Q: What is the target, and where does the binder sit?

A: It is a bacterial cupin domain protein. A helical minibinder of 93 residues lies across a patch of strands and loops rich in aromatic side chains. The structures and binding changes here are all computed by a model, not measured.

Q: Here is the target: MSKHKTMTDRQQIAADWAARGFSCELWTDPPGQRWEGFTHATDEVVIVLEGEMEFEVEGQVHHPQPGEELFIPAGASHSARNIGGQTARWLYGYGAGHEE

And the starting binder: QSLKEIVQKYIKRFKLVSENGPPKEYYDLRLEFIEELSGFSSPDVLYELYEELKSDSFESLSDEAQFLMYKAVQKFLNKFGFEDYLEFLDFIQ

This is the structural model for those sequences.
Amino acid sequence: MSKHKTMTDRQQIAADWAARGFSCELWTDPPGQRWEGFTHATDEVVIVLEGEMEFEVEGQVHHPQPGEELFIPAGASHSARNIGGQTARWLYGYGAGHEE
Amino acid sequence: QSLKEIVQKYIKRFKLVSENGPPKEYYDLRLEFIEELSGFSSPDVLYELYEELKSDSFESLSDEAQFLMYKAVQKFLNKFGFEDYLEFLDFIQ
């Protein structure tokens, strides 16, 4: 995907996520980067923009395609890993509608 | 107050943040860190920042605490023209 198309997709994703009550932030990881054992009280959505990512959610492994949304429920233990040989770029968003 | 003192202060604070804290508390702590870092406008502090993020105390934090601090640092680095933390690493290394 060209850099121009990726930026356009990001703007559309951010608008969609905002309409559903989710924030939207970009993150980049070098090859081999791992983030293990996250837990938070809000729902989370993620979309990979570039590269190859593995997400483990409550022990279940996911390999979302670029542009494919993955939902991570509030309280779920999860990890994010760049399993590709290149820099990965991905979006994450936190929701607000699941707290008392 | 030196950059080292600020980074070490927030290493301790992020270490103490409850795993079950609400997302607002994470944002508040991150925003406080960003604001304190914003007092440094000279690029002379960037190597010191890199060194503190490689310190034993920082590396002993959970992945989540490290990630939250990296998010705050990334915002600070934007003012020096770095898009993200990876670009900064490529520059400083």

What does the binder mutation p.Asp63Phe do?

A: Binder Asp63, in helix 5, touches target Trp35 and Glu36 and hydrogen-bonds to the Glu36 backbone. Computed binding goes down sharply. No reliable pose emerges, so it is only an inference that the ring cannot replace this small polar anchor.

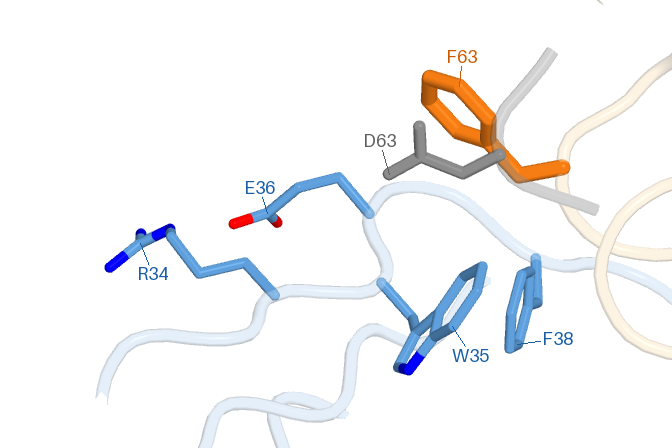
p.Asp63Phe, old side chain gray and new orange, with target Trp35 and Glu36 in blue. Each close-up shows one of several predicted models, with close polar atoms joined by dashes; the discussion ignores those that don't recur across predictions.

Q: And p.Leu86Ile, in helix 6?

A: Leu86 rests on target Pro30. The mutation is predicted to be neutral. Isoleucine keeps that contact and adds target Thr28, so either shape seems to fit. The starting design remains the template, the best so far, on which each trial builds.

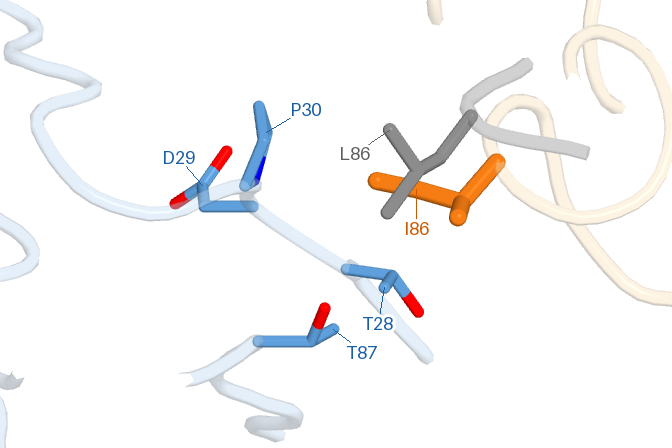
p.Leu86Ile beside target Thr28 and Pro30.

Q: What about p.Glu35Arg + p.Lys71Gln?

A: Glu35, in helix 2, has no stable partner; Lys71, in helix 5, lies against target Trp27 and Tyr92. Predicted affinity rises greatly, and this becomes the template. Gln71 hydrogen-bonds to target Tyr92 and Tyr94, and helix 2 gains contacts, though Arg35 makes no lasting one. A neutral amide may suit these aromatics better than a charge, but neither mutation is tested alone.

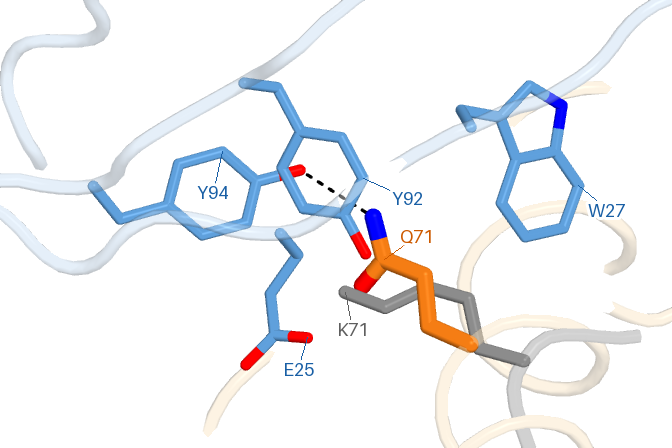
p.Lys71Gln among target Trp27, Tyr92 and Tyr94.

Q: How does p.Phe67His + p.Lys75Ala fare?

A: In helix 5, Phe67 nestles among target Trp27, Trp35, Phe38 and Trp90, while Lys75 forms a salt bridge with target Glu25. The pair is predicted to be strongly deleterious. His67 hydrogen-bonds to Trp27 but loses Trp90. The Glu25 bridge disappears, as does one from binder Glu83 to target Arg10. Poorer burial and lost charge pairing could both contribute.

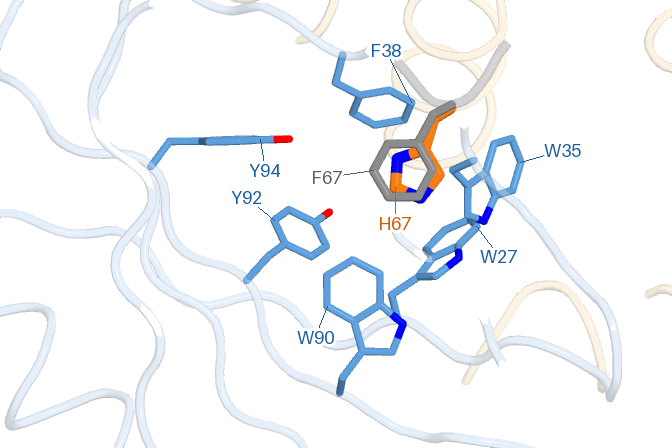
p.Phe67His amid target Trp27, Trp35, Phe38 and Trp90.

Q: What happens with p.Asp63Tyr?

A: Asp63 holds the target's Glu36 backbone, beside Trp35. Predicted affinity falls. Tyrosine touches both residues but loses the hydrogen bond, the likely cost.

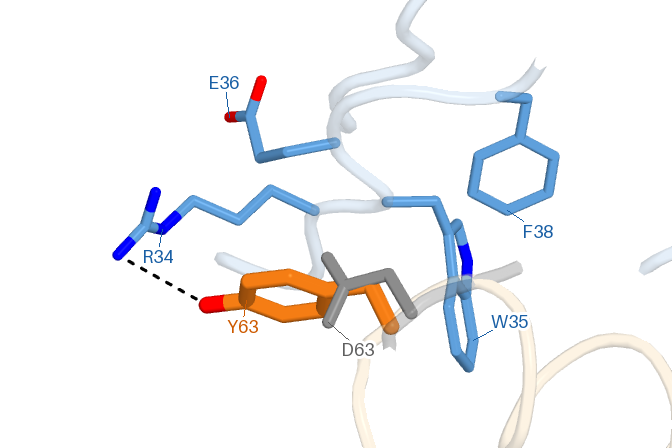
p.Asp63Tyr near target Trp35 and Glu36.

Q: And p.Tyr27Leu, in helix 2?

A: Tyr27 leans on target His40 and Tyr94. The variant is expected to be a stronger binder and becomes the template. Leucine keeps both and adds target Thr42, although binder Gln71 loses its hydrogen bond to target Tyr92. The smaller hydrophobic side chain probably fits more comfortably.

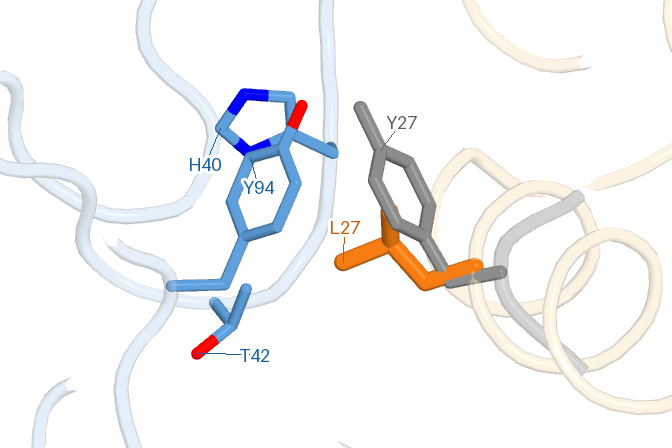
p.Tyr27Leu with target His40, Thr42 and Tyr94.

Q: What of p.Pro23Ile + p.Asp63Tyr?

A: Pro23, in helix 2, touches target Thr39 and His40; Asp63 bonds to the target's Glu36 backbone. Computed binding goes down steeply. Ile23 keeps proline's partners, while Tyr63 again lacks the bond. The drop exceeds that of tyrosine alone on the earlier template, hinting that proline matters too.

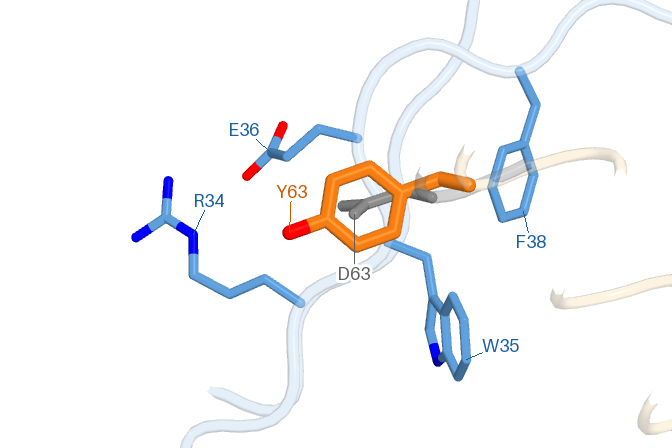
p.Asp63Tyr alongside target Trp35 and Glu36.

Q: What does p.Asp28Gln + p.Gln74Tyr do?

A: Asp28, in helix 2, grazes target His98. Gln74, in helix 5, touches target Trp27 and hydrogen-bonds to the Leu26 backbone. Predicted affinity falls a long way. Gln28 has no lasting contact. Tyr74 bonds to the target's Thr28 backbone instead, and binder Asp84 loses its bond to Thr28. The bulky ring may disturb the polar network along this strand.

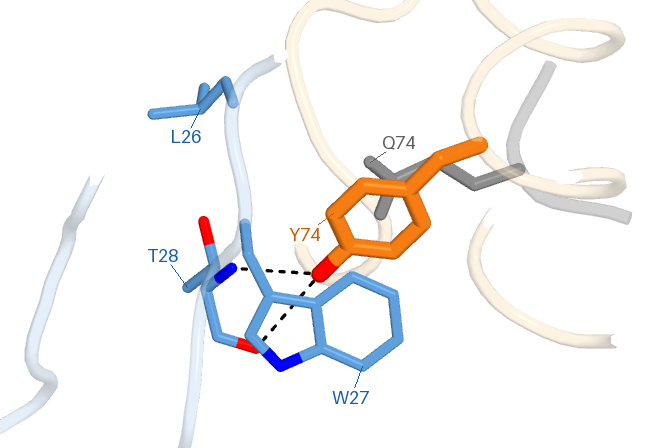
p.Gln74Tyr against target Leu26, Trp27 and Thr28.

Q: And p.Leu68Pro + p.Lys75Glu, both in helix 5?

A: Leu68 just brushes target Tyr94, and Lys75 pairs with target Glu25. This is expected to be a weaker binder. Pro68 makes no stable contact, and Glu75 puts like charges together. Repulsion and a proline-strained helix are both plausible causes.

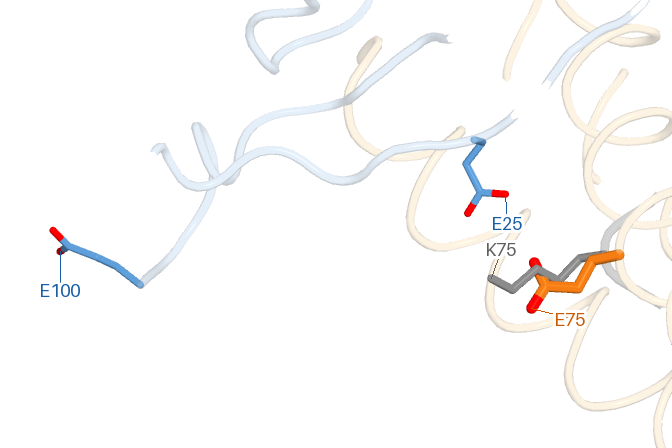
p.Lys75Glu with target Glu25 and Glu100.

Q: How about p.Asp63Glu + p.Glu64Asp?

A: Asp63 meets target Trp35 and Glu36; its neighbor Glu64 touches target Phe38 and bonds to the Thr39 backbone. Computed binding goes down. Glu63 keeps its backbone bond but loses its packing, while Asp64 keeps Phe38 but loses its bond. Charge is unchanged, so side-chain length seems to matter.

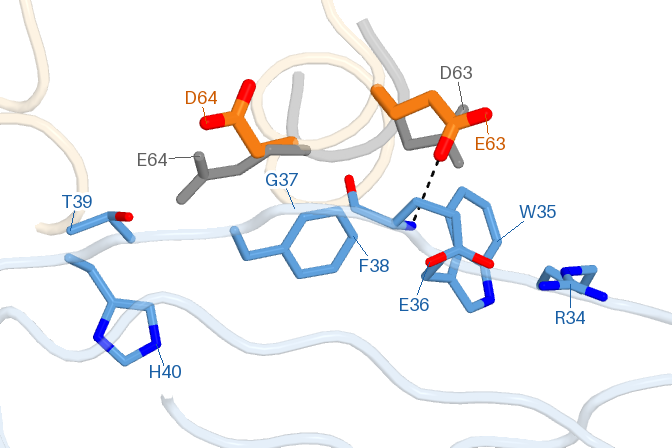
p.Asp63Glu + p.Glu64Asp along target Trp35, Glu36, Phe38 and Thr39.

Q: What comes of p.Lys24Ile + p.Asp63Tyr?

A: Lys24, in helix 2, touches target Ala41, and Asp63 anchors to target Glu36. The pair is predicted to be deleterious. Ile24 leaves Ala41, though binder Glu25 picks it up. Tyr63 adds target Arg34, which apparently cannot make up for the missing backbone bond.

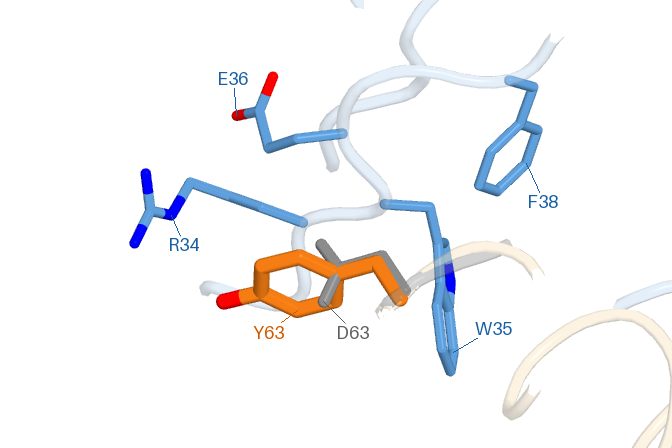
p.Asp63Tyr beside target Arg34, Trp35 and Glu36.

Q: And p.Leu27Phe + p.Asp63Glu?

A: Leu27 contacts target His40, Thr42 and Tyr94; Asp63 sits against target Trp35 and Glu36. Predicted affinity falls. Phe27 keeps the same partners, while Glu63 retains the backbone bond but shifts its packing to target Phe38. Both Glu63 trials suggest it is too long, though neither isolates it.

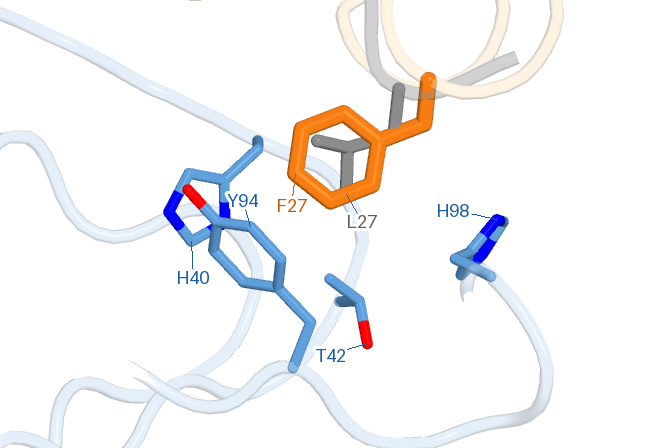
p.Leu27Phe near target His40, Thr42 and Tyr94.

Q: What about p.Arg30Asn + p.Glu83Tyr?

A: Arg30, in helix 2, touches target Tyr94 and pairs with Glu99. Glu83, in a binder loop, touches target Leu26 and pairs with Arg89. A much weaker binder is expected. Both salt bridges vanish: Asn30 only skims target Tyr92, and Tyr83 lies against target Thr6, Met7, Leu26 and Arg89. The binder shifts and its Asp63 loses the backbone bond, suggesting that the bridges help position it.

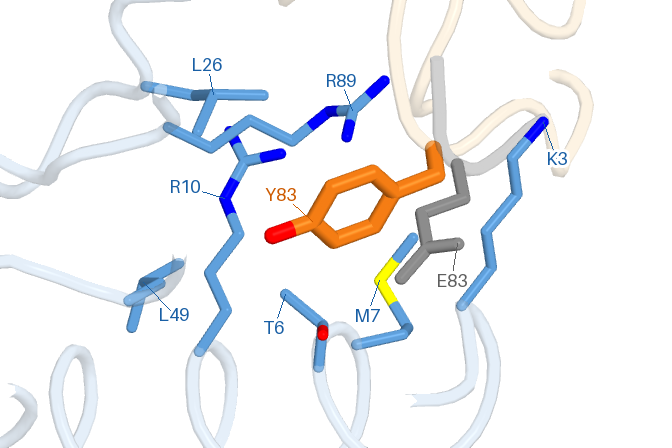
p.Glu83Tyr near target Met7, Leu26 and Arg89, with the old binder overlaid on the new pose.

Q: How does p.Leu31Val + p.Glu64Met fare?

A: Leu31, in helix 2, touches target His98; Glu64 meets target Phe38 and the Thr39 backbone. Computed binding goes up, and both mutations join the template. Val31 contacts target Glu100. Met64 gives up the hydrogen bond but stretches along target Phe38, Thr39 and His40. Broader nonpolar contact may explain the gain, though valine could contribute.

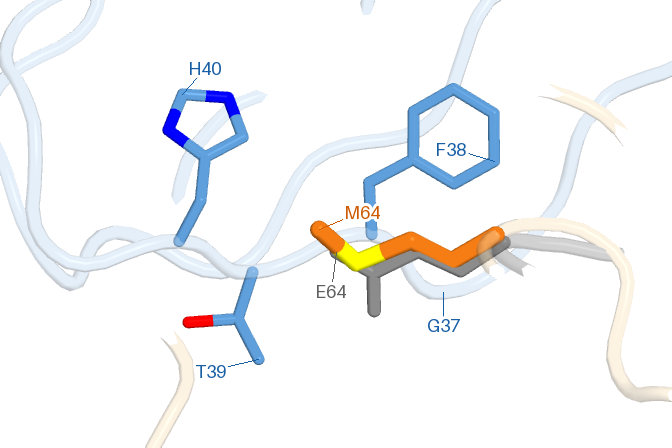
p.Glu64Met along target Phe38, Thr39 and His40.

Q: And p.Leu86Met?

A: Leu86 now touches target Thr28 and Pro30. Predicted affinity is about unchanged. Methionine also reaches target Thr87, but as with isoleucine, the extra contact seems to add little. Leucine stays.

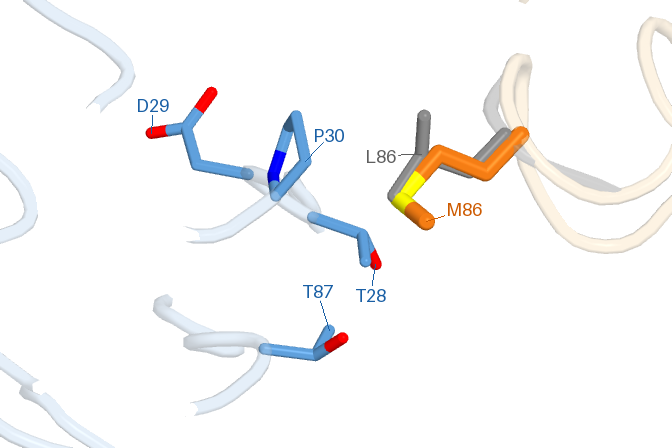
p.Leu86Met with target Thr28, Pro30 and Thr87.

Q: What does p.Met64Gln + p.Tyr85Gln do?

A: Met64 covers target Phe38 through His40, and Tyr85, in helix 6, grazes target Trp27. Computed binding goes down markedly. Gln64 regains the bond to the target's Thr39 backbone but loses His40. Gln85 touches Trp27 and bonds to the target's Thr28 backbone. These bonds may not repay the cost of taking polar groups out of water.

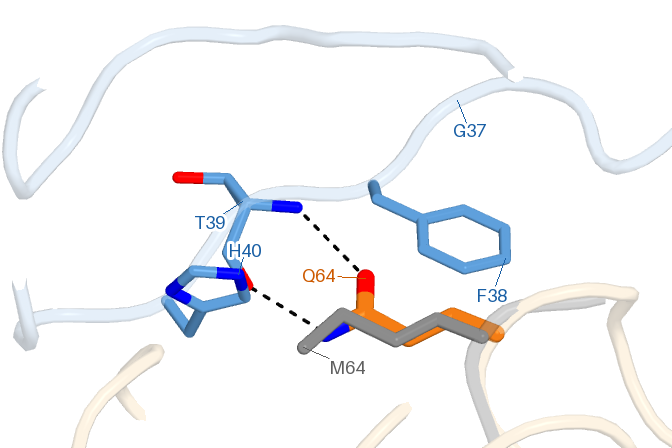
p.Met64Gln beside target Phe38, Thr39 and His40.

Q: What happens with p.Pro23Thr?

A: Pro23 fits against target Thr39, His40 and Ala41. The mutation is predicted to be deleterious. Threonine only brushes the latter two, so proline's rigid ring probably matches this loop better.

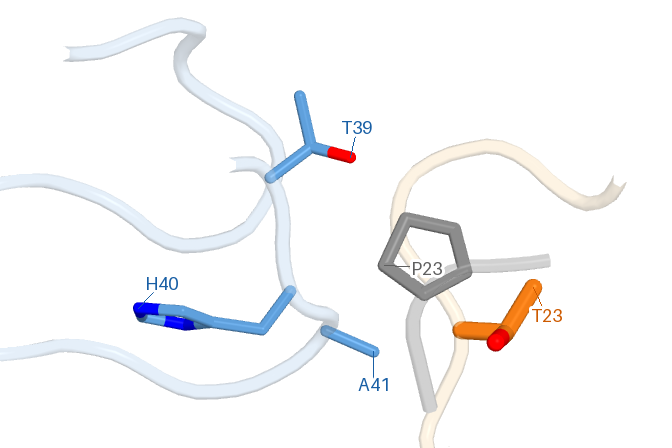
p.Pro23Thr facing target Thr39, His40 and Ala41.

Q: And p.Tyr85Gln by itself?

A: Tyr85 makes only glancing contact with target Trp27. Predicted affinity falls. Gln85 again bonds to the target's Thr28 backbone, but binder Tyr70 loses target Trp35. Tyr85 may therefore support the binder's aromatic face. The larger fall with p.Met64Gln added suggests that Met64 matters as well.

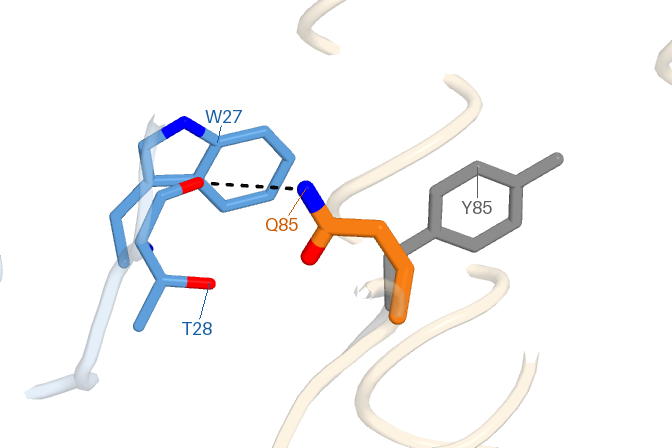
p.Tyr85Gln near target Trp27 and Thr28.

Q: Which design is best overall?

A: The template carrying p.Tyr27Leu + p.Leu31Val + p.Glu35Arg + p.Glu64Met + p.Lys71Gln. It is expected to be a far stronger binder than the start, and its interface is confidently predicted.

Its sequence is: QSLKEIVQKYIKRFKLVSENGPPKEYLDLRVEFIRELSGFSSPDVLYELYEELKSDSFESLSDMAQFLMYQAVQKFLNKFGFEDYLEFLDFIQ

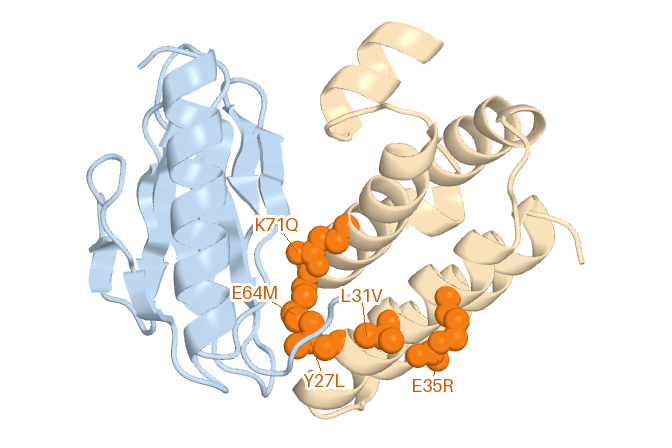
The final complex, target pale blue and binder pale orange, with side chains that differ from the start as orange spheres.

Q: What does this target want from a binder?

A: The predictions favor a nonpolar center ringed by precise polar contacts. Binder Phe67 and Tyr70 meet the target's aromatic cluster around Trp27 and Trp35. A rigid Pro23, a compact Leu27 and a flexible Met64 cover the target's loop from Phe38 to Thr42.

Around them, the binder's short Asp63 bonds to the target's Glu36 backbone, while its amides Gln71 and Gln74 bond to target Tyr94 and the Leu26 backbone. Charges are complementary: binder Lys75 with target Glu25, binder Glu83 and Asp84 with target Arg89 and, in the final model, binder Arg35 with target Glu100. Binder position 86 accepts leucine, isoleucine or methionine.

The predictions disfavor aromatics at binder position 63, threonine at 23 and glutamine at 85. Less certainly, because these changes come paired with others, they also argue against histidine at 67, bulk at 74, proline within helix 5 and breaking the salt bridges.